Substitutions in a nanobody against an AraC effector-binding domain

The target was an AraC effector-binding domain-containing protein from the Terrabacteria group.

Target sequence: MQKPEILLLDDIQLVGREYRTTLDNDQYFQDIPRFYNDFGANEHYLHIPNRAKPDLAYGVACHFADDESFSFLIGEEVSSVDPEPVEGLVPFVVPGGKYAMFKVGPLDEAQDVRRYIYGTWLPHSHYERREGPDFEVTDVCHNYFSSGVHVIIYIPLQ

Starting nanobody, numbered sequentially along the chain: QVQLVESGGGLVQAGGSLRLSCAASGIINSIIVMGWYRQAPGKERELVAGIFTDDGETYYADSVKGRFTISRDNAKNTVYLQMNSLKPEDTAVYYCAALLGYYGPRQYWGQGTQVTVSS

Folding the sequences together gives this model.
């Protein structure tokens, strides 16, 4: 696994569809791919107003509850949030701050990269995870990332 | 919520051994790693050892490799740290930790148990 880059990010304003899942019995492993398929196949991204970077999809783990349920929000960055709601879409701000950035290549499985991040890299680093959302960014049409990079995973750091 | 309870700390002479235990309770199905950290006075908390709950793969800080062994009792959701060939430098409060999930993981900590190694 490559070492991450450490970055300072500004707030990122998203609009997307919020899906609900759980850590219990690793249900989220099955659910999250289904959420992406729903978002893409049903073209929910087309209803996002003011898309700043079309086809750059964010997946954000957020709104964790005490029973270990949580939301996975799939959306895109917007240049502004319209005051009128769009059915099924919600705004979300990814907080600015320090992040570790992990590039996922075409030969990597995102689950294996996350196992490395949390089981190996983070424990051996001098960093602690900051409260806030993990997120991942998918370059759906290969318009933004370098050749061979499909997904980037961002982990909030103190 | 996960609760972690450590035991087994104490005073031991250099070269001696101790075995720490950590029992996990609560919503434990989602634990992906259990492990041990330690913090000496005036120092930052540091990794000691970890064990993955799915396949039992282990990892260790360089300072303890060959001397410490982490293991897990699958039936009891308990992890152990066998500490051999103890050195005064191992003196610290040892904390059990549990990491839940691969997305936005929740980290839980025990209260800590003191290990003191006399010269």
């Amino acid at each position: 696994m490559q070492k991450p880059e450490i970055l300072l990010l500004d707030d990122i304003q998203l609009v997307g569809r919020e899906y609900r899942t759980t850590l219990d019995n690793d249900q989220y492993f099955q659910d999250i791919p289904r959420f992406y398929n729903d978002f893409g196949a049903n073209e929910h991204y087309l209803h996002i107003p003011n898309r700043a970077k079309p086809d750059l999809a964010y997946g954000v783990a957020c709104h964790f509850a005490d029973d270990e349920s949580f939301s996975f929000l799939i959306g895109e960055e917007v240049s502004s949030v319209d005051p009128e709601p769009v059915e099924g879409l919600v705004p979300f701000v990814v907080p600015g701050g320090k992040y570790a950035m992990f590039k996922v290549g075409p030969l990597d499985e995102a689950q294996d990269v996350r196992r490395y991040i949390y089981g190996t890299w983070l424990p051996h680093s001098h960093y602690e995870r900051r409260e806030g959302p993990d997120f991942e960014v998918t370059d759906v049409c290969h318009n933004y990332f370098s050749s061979g990079v499909h997904v980037i995973i961002y982990i909030p750091l103190q | 919520q996960v609760q972690l309870v450590e035991s087994g700390g104490g005073l031991v002479q250099a070269g001696g051994s101790l075995r720490l235990s950590c029992a996990a309770s609560g919503i434990i199905n989602s634990i992906i790693v259990m492990g041990w950290y330690r913090q000496a006075p005036g120092k930052e908390r540091e990794l000691v050892a970890g064990i993955f709950t799915d396949d039992g793969e282990t990892y260790y800080a360089d300072s303890v490799k060959g001397r410490f062994t982490i293991s897990r009792d699958n039936a009891k959701n308990t992890v152990y740290l066998q500490m051999n060939s103890l050195k005064p430098e191992d003196t610290a409060v040892y904390y059990c930790a549990a990491l839940l999930g691969y997305y936005g993981p929740r980290q839980y900590w025990g209260q800590g148990t003191q290990v003191t190694v006399s010269s």

All structures and binding effects described here were predicted by computer, and none was measured in a laboratory.

1. The first variant changed the binder's glycine 104 to lysine. Gly104, in the CDR3 loop, made a hydrogen bond through its backbone to target Asp134. Under this substitution, predicted binding to the target was worse, and the starting sequence remained the working design. The variant could not be placed reliably on the target, so its contacts were unknown. A lysine near an aspartate can look attractive, but glycine fits spaces and backbone angles that other residues cannot, and the loop probably depended on that.

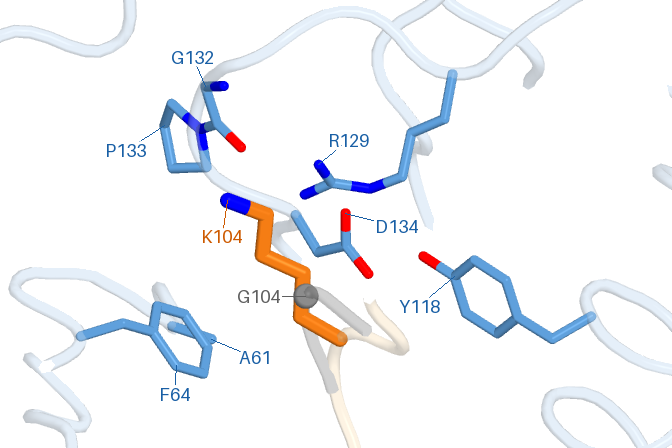
Glycine 104 to lysine, overlaid on the earlier pose, with the old residue in gray, the new one in orange and target residues, including Phe64, Arg129 and Asp134, in blue. Throughout, dashed lines are the polar contacts of just the one model drawn; the text counts only contacts that most of the models share.

2. This variant combined asparagine 29 to phenylalanine in CDR1 with tyrosine 108 to methionine in CDR3. Asn29 grazed target Asp24 and Asn25, while Tyr108 hydrogen-bonded to target Glu68. According to the structural model, the pair decreased binding, and it was dropped. No dependable pose emerged. Methionine lacks the hydroxyl of tyrosine, and phenylalanine is a poor partner for polar neighbors, so either substitution could have caused the loss.

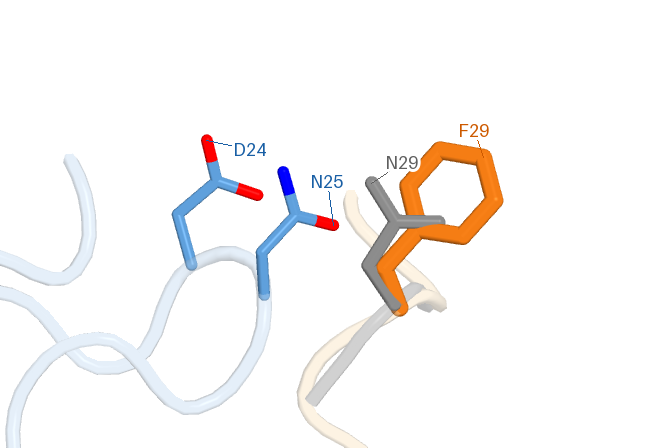
Asparagine 29 to phenylalanine, beside target Asp24 and Asn25.

3. Next came phenylalanine 52 to leucine in CDR2, together with tyrosine 103 to arginine in CDR3. Phe52 lay against target Arg115 and Gly119, and Tyr103 sat among target Tyr28, Ile32, Phe70, Phe72 and Arg114. Swapping in both residues was predicted to leave the nanobody a weaker binder, and the working design stayed as it was. The bound arrangement was uncertain. A positive charge would plausibly be unwelcome in a largely hydrophobic pocket that already held an arginine, although this variant alone could not separate the two substitutions.

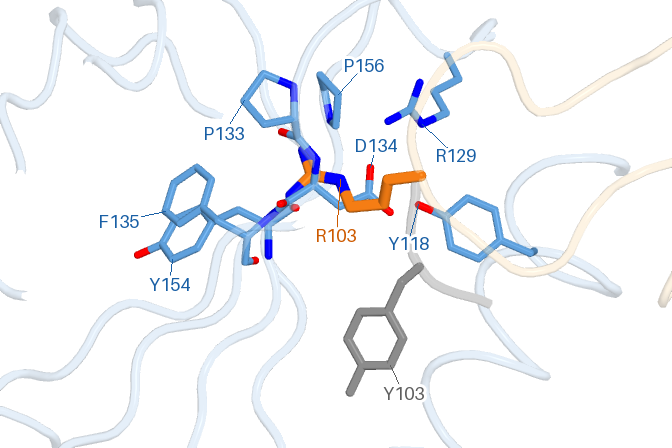
Tyrosine 103 to arginine, superimposed on the earlier pose, with target Tyr118, Arg129, Asp134 and Phe135.

4. Two CDR3 residues changed together, leucine 100 to valine and tyrosine 102 to arginine. Leu100 rested on target Glu68. Tyr102 made backbone hydrogen bonds to target Tyr28 and Arg114 and lay against target Phe29, Arg114 and Arg115. With these substitutions, computed binding was worse, and neither was kept. The model gave no trustworthy placement. The shorter valine might have lost contact, or the new arginine might have been repelled by those of the target.

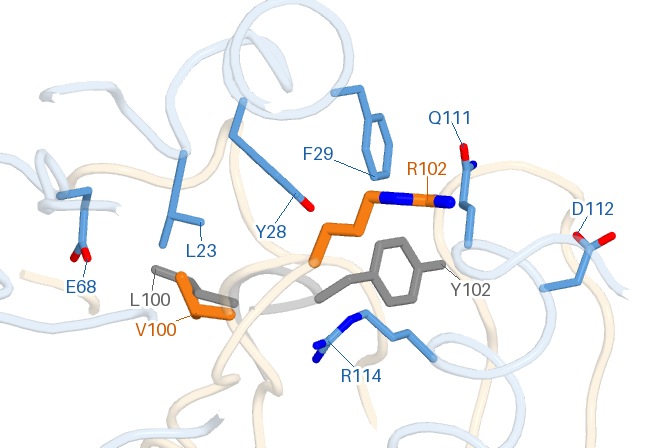
Leucine 100 to valine and tyrosine 102 to arginine, laid onto the earlier pose, with target Leu23, Phe29, Glu68 and Arg114.

5. In CDR2, the next variant changed aspartate 54 to tyrosine. Asp54 formed a salt bridge with target Arg115, as did its binder neighbors Asp55 and Glu57. The structural model indicated that the substitution decreased binding, so the aspartate stayed. The tyrosine's contacts could not be established. The likeliest cost was the loss of a negative charge beside the target arginine, which an aromatic ring apparently did not make up for.

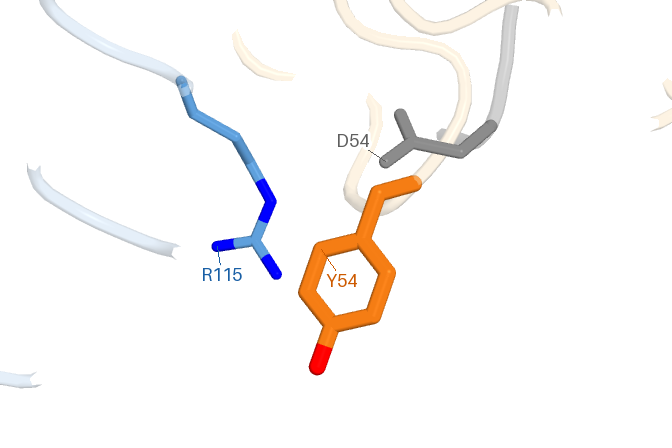
Aspartate 54 to tyrosine, next to target Arg115.

6. Tyrosine 102 to arginine was then tried alone, replacing the ring that lay against target Phe29, Arg114 and Arg115. Swapping in this arginine left the nanobody a weaker binder in the prediction, and it was discarded. Again there was no reliable pose. Backbone hydrogen bonds can in principle survive a change of side chain, so lost ring packing and charge repulsion were the likelier causes. This substitution was enough to do harm without the valine of variant 4, whose own effect remained unknown.

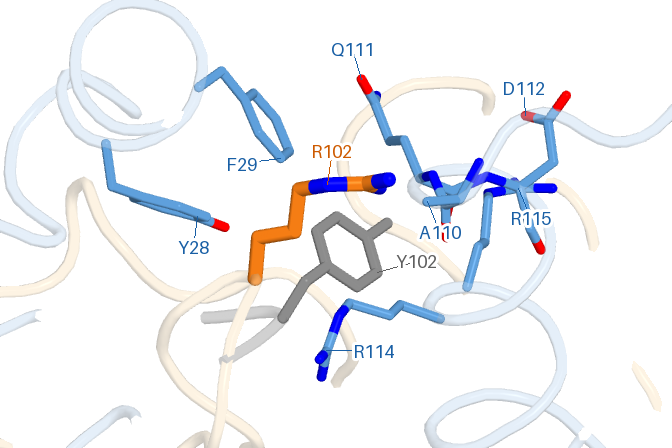
Tyrosine 102 to arginine, overlaid on the earlier pose, among target Tyr28, Phe29, Gln111, Arg114 and Arg115.

7. Phenylalanine 52 to leucine was also tried alone, removing the ring that contacted target Arg115 and Gly119. Under this substitution, predicted binding was better, and the variant became the working design. Leu52 only brushed the same target residues, so added contact did not explain the gain. A smaller hydrophobic side chain may simply have fitted more easily against the target helix. The result also pointed to the binder's Arg103 as the likely problem in variant 3, showing how a useful substitution can be masked by its partner.

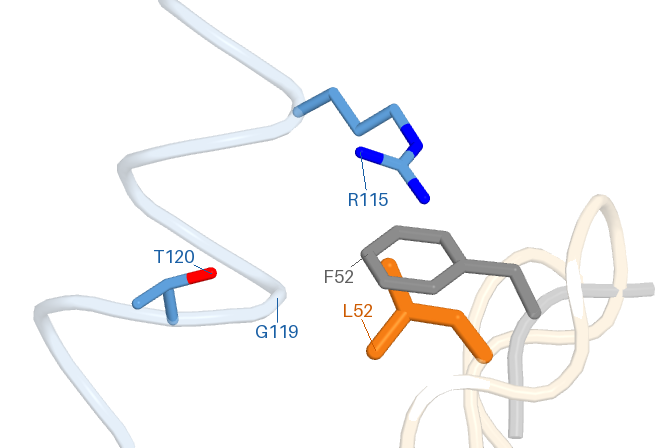
Phenylalanine 52 to leucine, facing target Arg115, Gly119 and Thr120.

8. With Leu52 in place, the next variant changed leucine 99 to lysine in CDR3. Leu99 leaned on target Tyr118. According to the structural model, the lysine greatly increased binding, and it joined the working design. Lys99 still lay against Tyr118, and the surrounding contacts shifted. Binder Ile32 now reached that tyrosine, binder Pro105 left it for target Phe64, and the backbone of binder Gly104 gained a hydrogen bond to target Arg129. Lysine offers an aromatic ring both a hydrocarbon stem and a positive tip, and this pairing may have helped the loop settle into a better position.

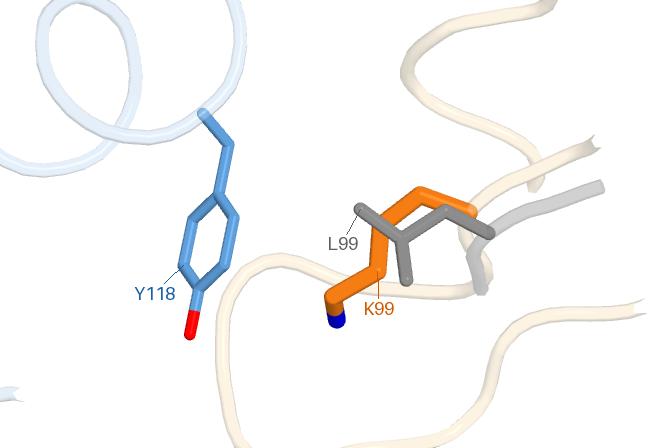
Leucine 99 to lysine, alongside target Tyr118.

9. This variant changed glycine 104 to tyrosine. In the working design, the backbone of this CDR3 glycine hydrogen-bonded to target Arg129 and Asp134. Swapping in tyrosine was predicted to make the nanobody a far weaker binder, so glycine was retained. The model could not settle on a bound structure. As with the earlier lysine here, a side chain probably crowded a spot where the backbone itself needed to approach the target.

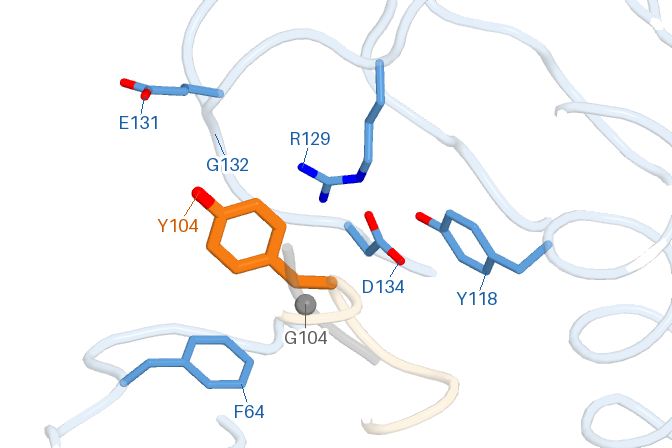
Glycine 104 to tyrosine, with target Phe64, Tyr118, Arg129 and Asp134.

10. In CDR1, isoleucine 27 to glutamine replaced a side chain that touched target Asp24 and Glu68. Under this substitution, computed binding was essentially unaffected, and the working design kept isoleucine. Gln27 stayed against Glu68 and hydrogen-bonded to the backbone of target Asp67. Meanwhile, target Leu23 gained packing from binder Ser30 and lost it from binder Leu100. These exchanges seemed to cancel, suggesting that position 27 could accept either a hydrophobic or a neutral polar residue.

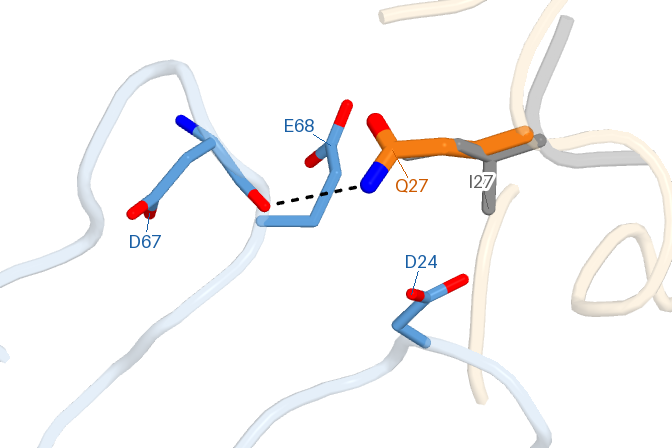
Isoleucine 27 to glutamine, near target Asp24, Asp67 and Glu68.

11. Glycine 104 to alanine was paired with arginine 106 to lysine, both in CDR3. Gly104 had its backbone bonds to target Arg129 and Asp134. Arg106 hydrogen-bonded to the backbone of target Ala65 and lay against target Glu68, forming a salt bridge. In the structural model, the pair sharply decreased binding, and it was not carried forward. Ala104 touched target Phe64 and kept the bond to Asp134 but lost the one to Arg129, while Lys106 merely skimmed target Asp66. Binder Pro105 returned to target Tyr118 as binder Ile32 left it, and binder Leu52 and Tyr59 lost contact with target Arg115 and Gly119, respectively. Lysine preserved the charge but apparently could not replace arginine's reach and hydrogen bonding. Alanine's methyl group may also have displaced the loop, so neither could be blamed alone.

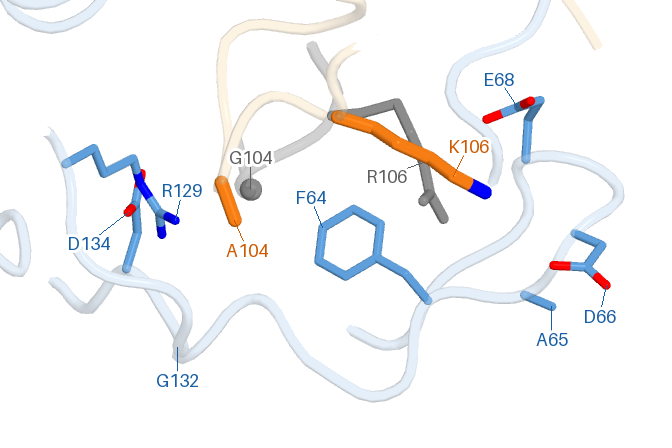
Glycine 104 to alanine and arginine 106 to lysine, with target Phe64, Ala65, Asp66, Glu68, Arg129 and Asp134.

12. The next substitution was serine 30 to leucine in CDR1. Ser30 hydrogen-bonded to the target backbone at Leu23, Asn25 and Asp26, and also to the Asp26 side chain. Swapping in leucine left a much weaker binder in the model, and serine stayed. Leu30 rested against target Leu23, Asp24 and Glu68 but made none of those bonds. Binder Gln1 and Asn29 also lost their hydrogen bonds to target Glu68 and Asn25, respectively, and binder Ile27 parted from target Asp24. This polar target loop appeared to suit a small hydroxyl much better than hydrophobic bulk.

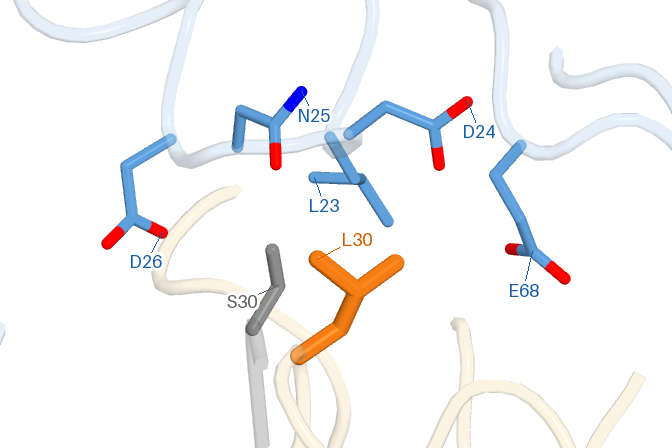
Serine 30 to leucine, beside target Leu23, Asp24, Asn25, Asp26 and Glu68.

13. This variant joined leucine 52 to proline with tyrosine 103 to glycine. By now Leu52 sat against target Arg115 and Gly119, and Tyr103 filled the pocket formed by target Tyr28, Ile32, Ala61, Phe70, Phe72 and Arg114. Under these substitutions, predicted binding was far worse, and both were rejected. No credible pose was available to inspect. Glycine would have left the pocket empty and proline could have distorted CDR2, but their shares of the loss were unknown.

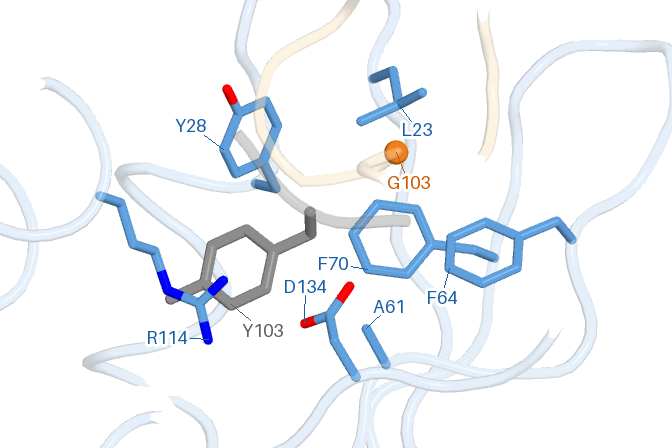
Tyrosine 103 to glycine, superimposed on the earlier pose, with target Tyr28, Ala61, Phe70 and Arg114.

14. Tyrosine 103 to isoleucine followed, on its own, replacing the ring in that same largely hydrophobic target pocket. According to the structural model, it left binding about the same, and the working design kept tyrosine. Ile103 no longer reached target Ile32, but it held the other pocket contacts and added target Asp134. Binder Gln1 gained a backbone bond with target Asp66, and binder Ile27 and Ser30 gained packing against target Asp67 and Leu23, respectively. In exchange, Ser30 lost its bonds to target Asp26, and binder Leu52 drew away from target Arg115. The pocket seemed to need hydrophobic filling more than an aromatic ring in particular.

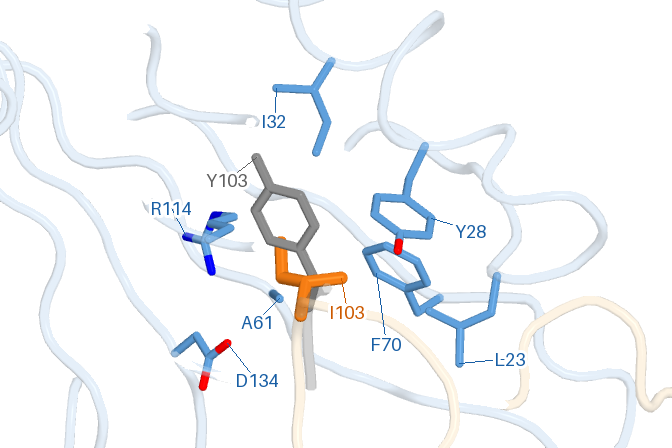
Tyrosine 103 to isoleucine, among target Tyr28, Ile32, Ala61, Phe70, Arg114 and Asp134.

15. Tyrosine 59 to asparagine in CDR2 came with lysine 99 to arginine in CDR3. Tyr59 lay across target Gly119, Pro123 and His124, and Lys99 rested on target Tyr118. Swapping in the pair was predicted to make the nanobody a stronger binder, and both entered the working design. Asn59 touched His124 and hydrogen-bonded to it. Arg99 kept the contact with Tyr118, although it sat near the like charge of target Arg129. Binder Val33, Leu47 and Tyr102 gained contacts with target Gly119, His124 and Gln111, respectively, while binder Ile32 left Tyr118. The new hydrogen bond or the fit of arginine's flat cationic group beside a ring might have helped, but neither substitution was tested separately.

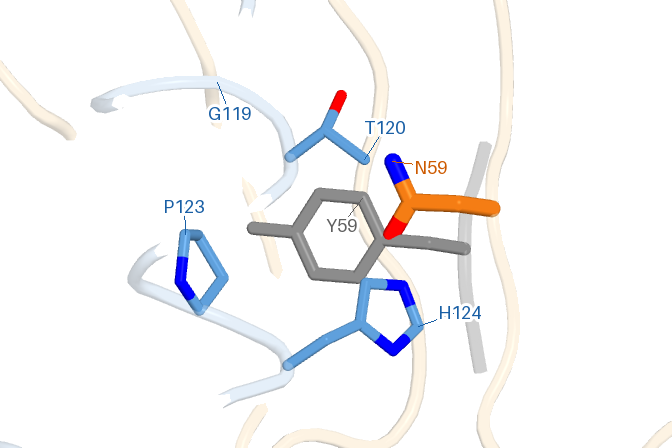
Tyrosine 59 to asparagine, with target Gly119, Thr120, Pro123 and His124.

The best design overall was variant 15, which differed from the start by phenylalanine 52 to leucine, tyrosine 59 to asparagine and leucine 99 to arginine. It was predicted to bind far better than the starting nanobody, and its interface was modelled with confidence.

Final sequence: QVQLVESGGGLVQAGGSLRLSCAASGIINSIIVMGWYRQAPGKERELVAGILTDDGETNYADSVKGRFTISRDNAKNTVYLQMNSLKPEDTAVYYCAARLGYYGPRQYWGQGTQVTVSS

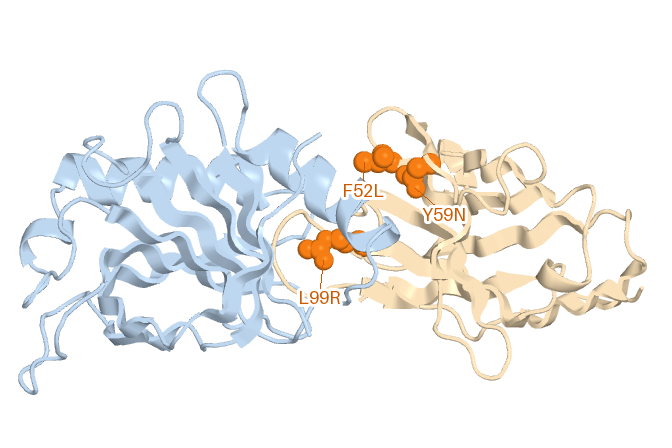
The whole final complex, with the target in pale blue, the binder in pale orange and the side chains that differ from the start as orange spheres.

For this target, the predictions favored a binder anchored by CDR3. Position 99 did best with a long, positively charged side chain against target Tyr118. Position 102 favored tyrosine over arginine beside target Phe29, Arg114 and Arg115, and position 103 accepted tyrosine or isoleucine in the hydrophobic pocket. Glycine at 104 kept the backbone bonded to target Arg129 and Asp134, and every variant that replaced it fared worse. Binder Arg106 and Tyr108 engaged target Glu68 and looked worth keeping, though each was changed only as part of a pair.

Around that core, the predictions favored serine at binder position 30 for the target loop from Leu23 to Asp26, leucine over phenylalanine at 52, and an acidic residue at 54 facing target Arg115. Asparagine at 59 suited target His124, at least in the company of binder Arg99, while position 27 was more permissive. The predictions argued against adding positive charge near target Arg114 and Arg115, emptying the hydrophobic pocket, putting a side chain at position 104, and trading well-placed hydrogen bonds or salt bridges for bulk.